Scientist: The target is a MarR family transcriptional regulator from Alphaproteobacteria, possibly just one domain. Its site is a mostly helical surface with adjoining loops.

The target sequence is MDDPNAMTGSDAGSASIAGEMRCTCAALRRTARRMTQIYDDALKPTGLKLTQYSLLATLAQAGDPSITDLAERMMMDRTTLTRNLRPLQSAGWVRLGKGEDKRSRMVVLTAEGEWALESARPIWRQAEKSIREKLGPDGGRQLRRLLADTSDAIAMG

Our starting minibinder is DDDDDDDDEERSERIEFYRQAYRKAERLLKSGSSGGGEEEFEAFLRELARKNPAYPVLISPLLRIFRRRRRSQ

Computed backbone of the complex, before any changes:
């Protein structure tokens, strides 16, 4: 049953505000926050947040990157990266070392960190499966395609 | 900094679970000339996980890592 009050134009000024809240960037950020919460909830038994899982996975792939390189890969500034690394360092999963360039610090995934990452990976995969089920057949593929196309379009300016 | 830190305590417990699992596995892998050690590792993990109902989900992944590390030795 339709709600005629919800469809009226009596909120013309509020519609302008609602339009601002529906901007493309805001929509993406709201969706990303909701998805992140799903992964964080699923990952609770591992003790990792999604960002921490992503950091460990990126380290495993990158092979002792510099702080600068890791920050680029994570699309974080250095302050944000350092703050996110602290809990992993405290857990003994990550350590900082010196690279050949004394101005750079390398980020090293420890053996204990590898165990934490690999034990979390199947649980992360289950969260990914849950998202795919919510999106339905082909939904995840279409979404990833649109996001990639959007990123390309923005970069081409 | 000396306030009640329930999140820190819960996090510390999980880190300790991983640390104990890792150290047990390393001991068994170093003594691997006498056999696989997998049954002993699983029994250790199940006992360790009895303290928290969230931990049993980690047992199978940790056993898989143990098997992989044993093979690469």
């Amino acid at each position: 049953m339709d709600d005629p009050n919800a469809m009226t134009g009596s909120d013309a000024g509020s519609a302008s505000i609602a339009g601002e809240m529906r901007c493309t960037c805001a929509a993406l950020r709201r969706t990303a926050r909701r998805m992140t919460q799903i992964y964080d909830d699923a990952l609770k038994p591992t003790g990792l947040k999604l960002t921490q899982y992503s950091l460990l996975a990126t380290l495993a792939q990158a092979g002792d990157p510099s702080i600068t390189d890791l920050a680029e890969r994570m699309m974080m500034d250095r302050t944000t990266l350092t703050r996110n690394l602290r809990p992993l360092q405290s857990a003994g999963w990550v350590r900082l070392g010196k690279g050949e360039d004394k101005r750079s610090r390398m980020v090293v995934l420890t053996a204990e960190g590898e165990w934490a990452l690999e034990s979390a990976r199947p649980i992360w995969r289950q969260a990914e499966k849950s998202i795919r089920e919510k999106l339905g057949p082909d939904g995840g593929r279409q979404l990833r395609r649109l996001l990639a196309d959007t990123s390309d379009a923005i970069a081409m300016g | 900094d000396d306030d009640d830190d329930d999140d820190d305590e819960e996090r510390s417990e999980r880190i300790e679970f991983y640390r104990q699992a890792y150290r047990k596995a390393e001991r068994l892998l170093k003594s691997g000339s006498s056999g696989g050690g997998e049954e002993e590792f699983e029994a250790f993990l199940r006992e360790l996980a009895r303290k928290n109902p969230a931990y049993p989900v980690l047992i199978s992944p940790l056993l898989r890592i143990f098997r992989r590390r044993r093979r690469s030795q």

How do they meet?

Colleague: The binder's first and third helices lie across a stretch running from target Lys44 and Pro45, past Trp93, to the helix bearing Trp115. The structures and the effect of every swap are computed, with nothing measured. Each step is compared with the baseline, the best design so far.

Scientist: What happens with R14N, L62M and I65V?

Colleague: A predicted gain, so this becomes the baseline. In the binder's first helix, Asn14 keeps arginine's hydrogen bond to the target Lys44 backbone, while its packing moves from Gly47 to Pro45. In the third helix, Met62 and Val65 stay on target Trp115 but leave Ser119. Binder Asp7 also gains a salt bridge with Lys44, and Arg11 a hydrogen bond to the target Asp40 backbone. That extra polar anchoring may help, though no swap can be credited alone.

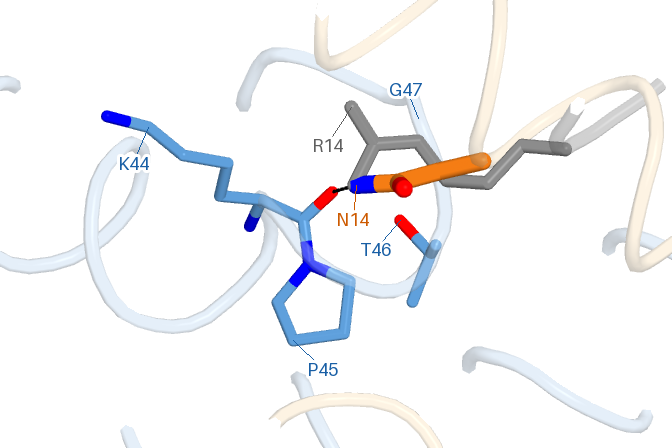
R14N beside target Lys44, Pro45 and Gly47, with the old side chain gray, the new one orange and target residues blue. These views use one predicted model apiece and draw its polar contacts as dashes; the text goes by what most predictions agree on, which may be fewer bonds.

Scientist: And I15L with R19K, both in the first helix?

Colleague: The pair scores below the baseline. Binder Leu15 keeps isoleucine's contacts with target Gly47 and Trp93 but loses Ala91. Lys19 still hydrogen-bonds to the Ala91 backbone, yet gives up arginine's packing there and its salt bridge with target Glu112. Lysine's shorter reach and smaller charged group may bridge those residues less well.

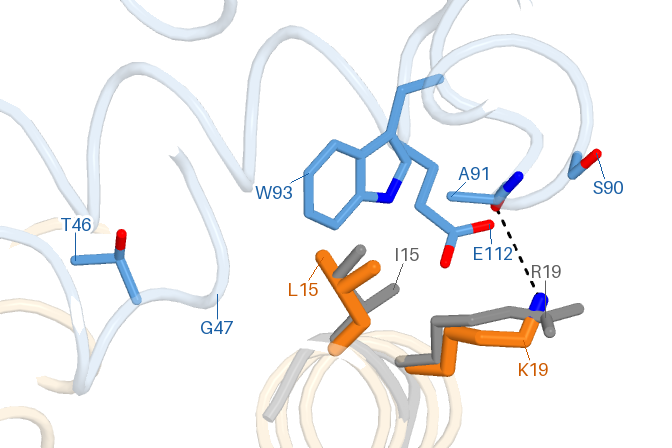
I15L and R19K near target Ala91, Trp93 and Glu112.

Scientist: What about Y22F and A54S?

Colleague: They are predicted to be tolerated, leaving the baseline unchanged. Binder Phe22, in the first helix, lies against target Ala111, Glu112 and Trp115 just as tyrosine does, suggesting that the hydroxyl is dispensable. In the binder's loop, Ser54 is small like alanine and still rests on target Pro45.

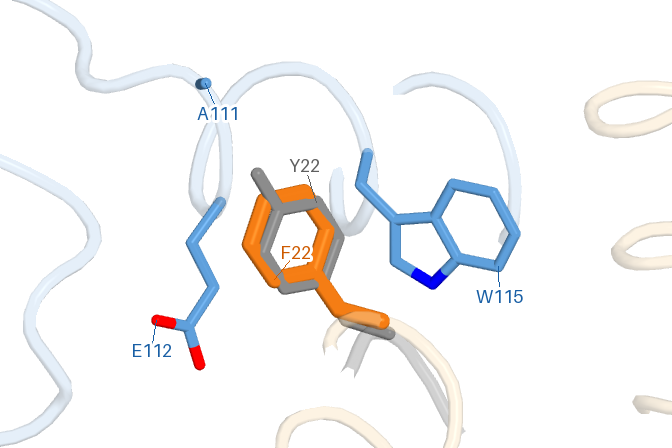
Y22F next to target Ala111, Glu112 and Trp115.

Scientist: Suppose we make A54Y and P61F.

Colleague: That brings a large predicted loss. Binder Tyr54 reaches target Lys44 as well as Pro45. In the third helix, Phe61 keeps proline's contact with target Pro122 but trades Ser119 for Ile123. Meanwhile binder Val57 comes off Pro45, and Leu58 off Ile123. The bulky rings probably prop the surfaces apart.

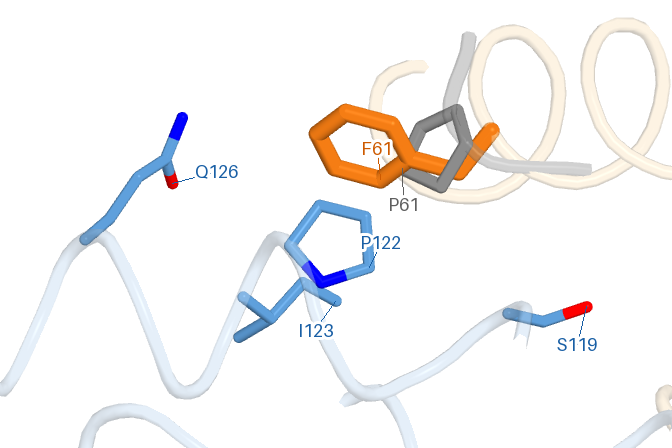
P61F among target Ser119, Pro122, Ile123 and Gln126.

Scientist: How does R19K do alongside V65K?

Colleague: It underperforms in silico. This time binder Lys19 retains the salt bridge with target Glu112, so losing that bridge cannot explain both results, although packing on Ala91 disappears in both. Binder Lys65 touches target Trp115 and Glu118 as valine does, but brings a charge to a greasy contact without forming a salt bridge. Either swap could be responsible.

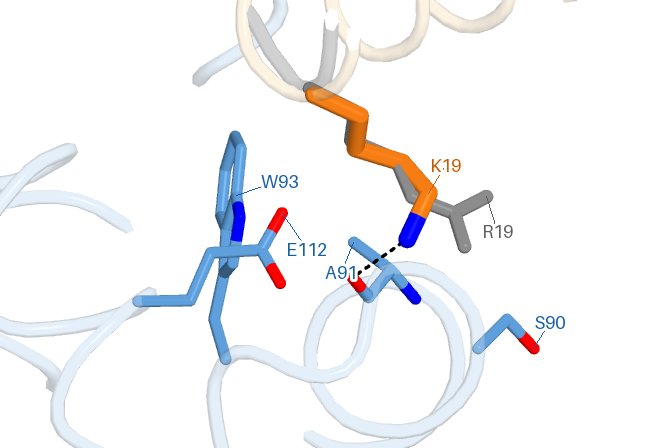
R19K near target Ala91, Trp93 and Glu112.

Scientist: What do Y22Q and Y55H do?

Colleague: They are predicted to diminish binding. Binder Gln22 still meets target Glu112 and Trp115 but loses Ala111, and binder Glu26 now sits near the like-charged Glu112. In the loop, His55 only grazes target Pro45, as tyrosine does. I suspect that a flexible amide covers this patch less well than a broad ring.

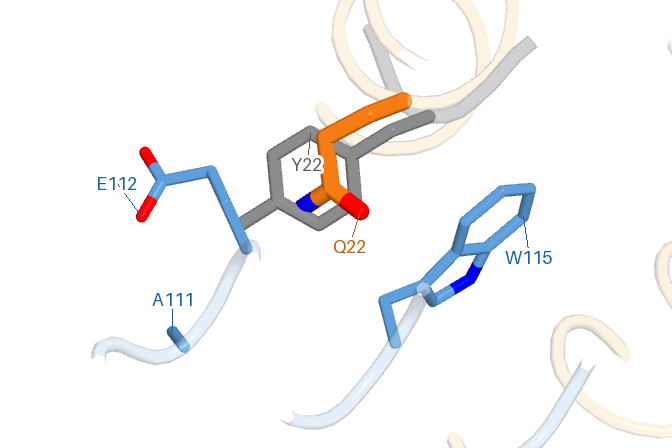
Y22Q beside target Ala111, Glu112 and Trp115.

Scientist: And E10A with A25P?

Colleague: They score far below the baseline, and the binder can no longer be placed reliably, so the new contacts are unknown. In the baseline, binder Glu10 leans on target Lys44, and Ala25 on Trp115. Proline lacks the backbone hydrogen a helix needs, so it may distort the first helix, though removing the acid could also matter.

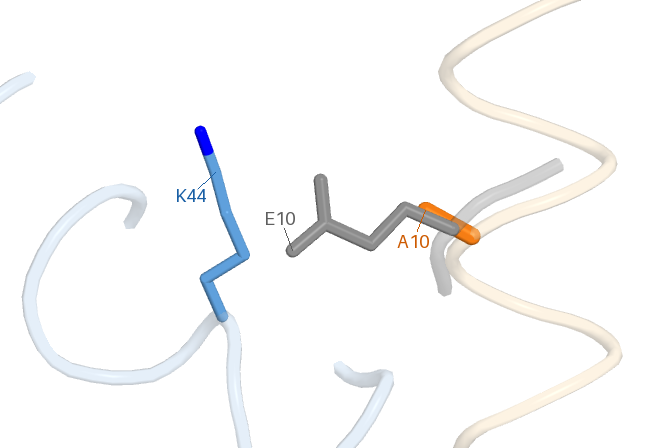
E10A with target Lys44.

Scientist: What follows from R11E, Y22M and F41Y?

Colleague: Another large predicted loss, with no trustworthy arrangement of the complex. Binder Arg11 normally donates hydrogen bonds to the backbone of target Asp40 and Leu48, which a charged glutamate side chain cannot do. The other swaps remove the ring at binder position 22 and add a hydroxyl to Phe41 in the second helix, both beside target Trp115. Any of these might unsettle the fit.

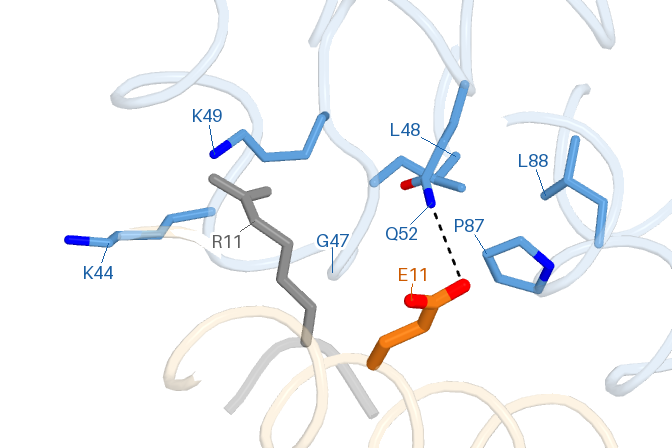
R11E near target Lys44, Gly47, Leu48 and Lys49.

Scientist: How about I15A and L58M?

Colleague: This pair outperforms the baseline in silico and replaces it. Binder Ala15 touches only target Ala91, giving up Gly47 and Trp93. In the third helix, Met58 lies on target Thr46 and Ser119, whereas leucine meets Pro45 and Ile123. Binder Tyr18 gains a hydrogen bond to the Thr46 backbone and Met62 reaches Ser119, although Asp7 and Glu10 let go of target Lys44. A smaller side chain and a more flexible one may together let the helices settle better.

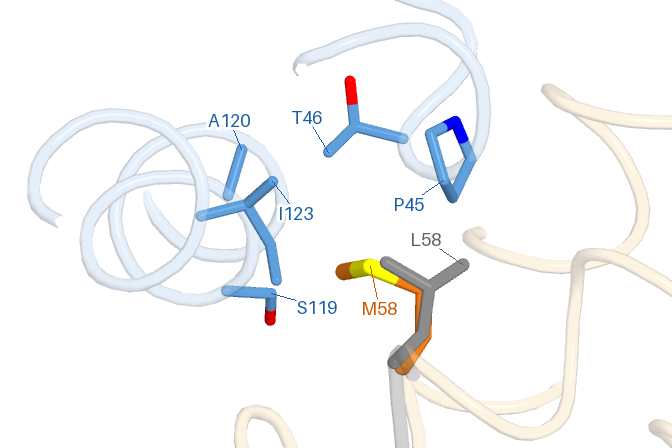
L58M among target Pro45, Thr46, Ser119 and Ile123.

Scientist: What about R11D, Y22W and A54V?

Colleague: The combination is predicted to be damaging. Binder Arg11, which in this baseline rests on target Pro87, becomes a short acid with no lasting contact. Trp22 and Val54 keep their predecessors' partners, but binder Arg19 loses its packing on target Glu112. The missing arginine or the added bulk could be the cause.

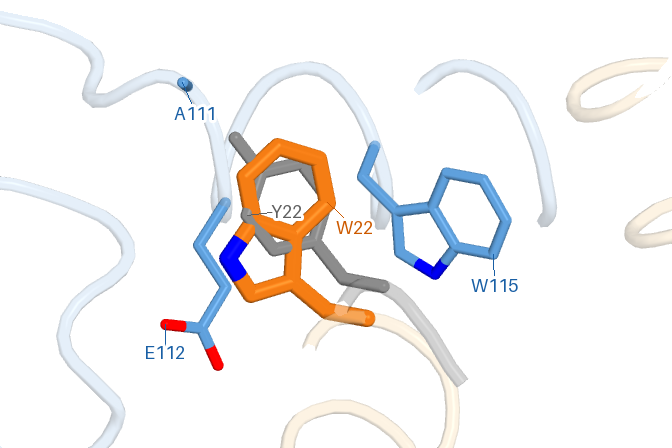
Y22W against target Ala111, Glu112 and Trp115.

Scientist: And N14T, M62T and V65K together?

Colleague: They score far below the baseline, and the binder's position becomes uncertain. The swaps replace binder Asn14, currently against target Gly47, along with Met62 and Val65, which both cover Trp115. A short polar threonine and a charged lysine plausibly make a poor cover for that large ring, though the change at 14 may contribute.

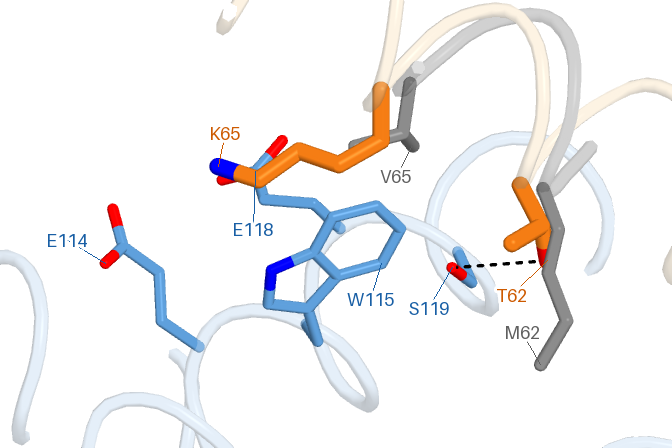
V65K and M62T near target Trp115, Glu118 and Ser119.

Scientist: What happens with Y18S and Y55Q?

Colleague: They are predicted to boost binding, and both carry forward. In the first helix, binder Tyr18 hydrogen-bonds to the target Thr46 backbone and packs against Thr46, Trp93 and Ala116, whereas serine merely brushes Trp115 and Ala116. In the loop, Gln55 hydrogen-bonds to the target Pro45 backbone, where tyrosine has no steady contact. Binder Asp7 regains its salt bridge with target Lys44, though close to the acidic Asp41, and Arg19 loses its bridge with Glu112. Perhaps the new bonds, or relief of crowding, outweigh the lost ring; the contacts alone don't settle it.

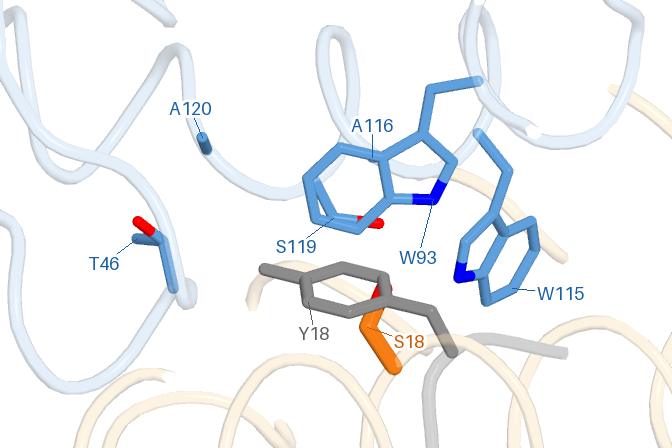
Y18S near target Thr46, Trp93, Trp115 and Ala116.

Scientist: What do D5G and S12A change?

Colleague: They score about level with the baseline, which stays. Neither position in the binder's first helix holds a contact with the target, before or after. Binder Pro61 picks up target Ser119, with no evident benefit.

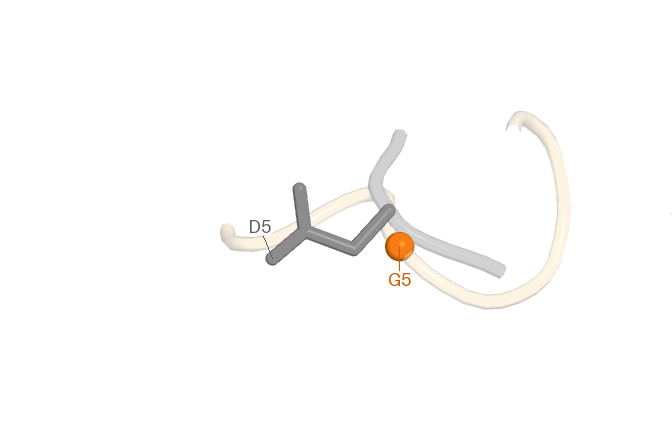
D5G, with no target residue close enough to be drawn.

Scientist: And N14Y, A25G and R68Q?

Colleague: That is a predicted loss. Binder Tyr14 lies against target Lys44 and Pro45 but lacks asparagine's hydrogen bond to the Lys44 backbone. Gly25 has no methyl group to offer target Trp115, and in the third helix neutral Gln68 forfeits arginine's salt bridge with target Glu118. Each swap removes an interaction, so each may share the cost.

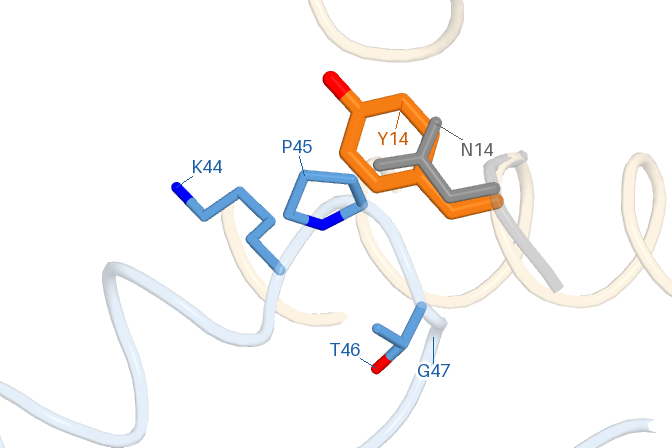
N14Y beside target Lys44, Pro45, Thr46 and Gly47.

Scientist: How does E10I fare with Y22W?

Colleague: The pair underperforms in silico. Binder Ile10 loses glutamate's contact with target Lys44, a positive side chain better matched by an acid. Trp22 again keeps tyrosine's partners, so its larger ring finds nothing new. Both designs carrying it fall short, but neither isolates it.

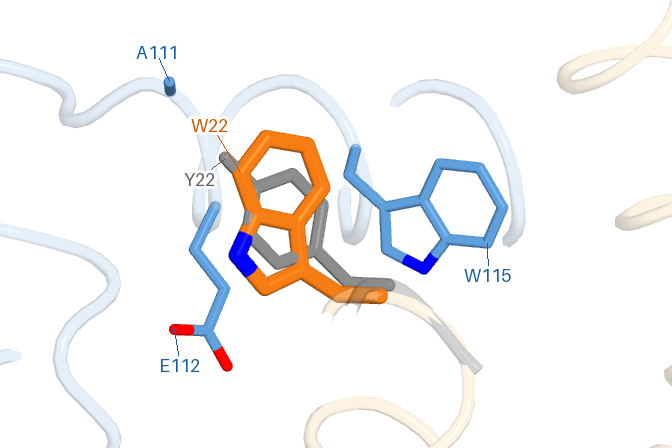
Y22W with target Ala111, Glu112 and Trp115.

Scientist: What about R46E and L63M?

Colleague: They are predicted to be tolerated, with no real change, and are not kept. Binder positions 46 and 63, in the second and third helices, have no steady target partner with either side chain, which probably explains why even a charge reversal passes. Binder Arg19 slips off target Glu112 at little apparent cost.

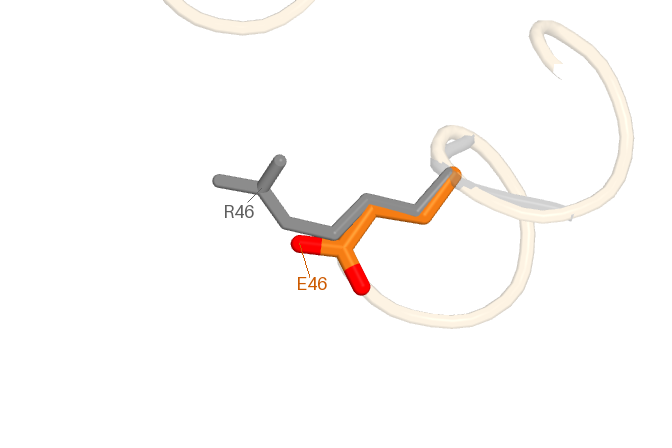
R46E, with no target residue near enough to show.

Scientist: Which design is best overall?

Colleague: The one carrying R14N, I15A, Y18S, Y55Q, L58M, L62M and I65V. It scores far above the start, with a confidently predicted interface.

Its sequence is DDDDDDDDEERSENAEFSRQAYRKAERLLKSGSSGGGEEEFEAFLRELARKNPAQPVMISPMLRVFRRRRRSQ

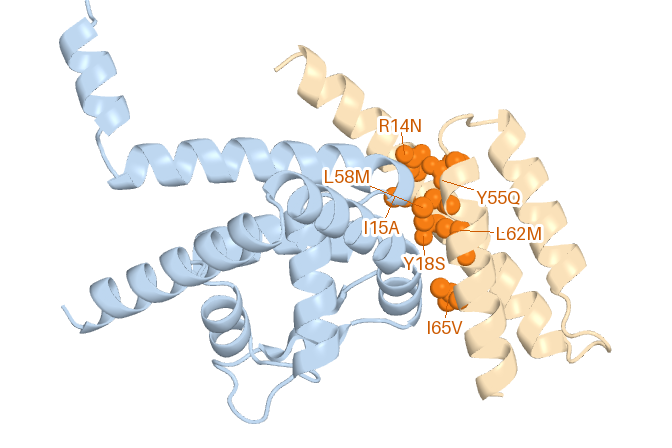
The whole final complex, with the target pale blue, the binder pale orange and side chains that differ from the start as orange spheres.

Scientist: So what does this target want from a binder?

Colleague: The predictions favor a largely nonpolar cover for target Trp115, supplied by binder Ala25, Phe41, Met62, Val65 and a tyrosine or phenylalanine at 22. Beside it, binder Val57 rests on target Pro45, and flexible Met58 spans Pro45, Thr46, Ser119 and Ile123.

They also favor hydrogen-bond donors facing the target's exposed backbone: binder Arg11 for Asp40 and Leu48, Asn14 for Lys44, and Gln55 for Pro45. Complementary charges line the edges, with binder Asp7 and Glu10 near target Lys44, Arg19 near Glu112, and Arg68 and Arg69 paired with Glu118. Small residues suffice at binder positions 15 and 18.

The changes to avoid, on these predictions, are bulky rings at binder positions 54 and 61, proline or glycine at 25, acids at 11, lysine at 19 or 65, threonine at 62, and departures from a six-membered ring at 22. Each appears only alongside other swaps, so those cautions remain inferences.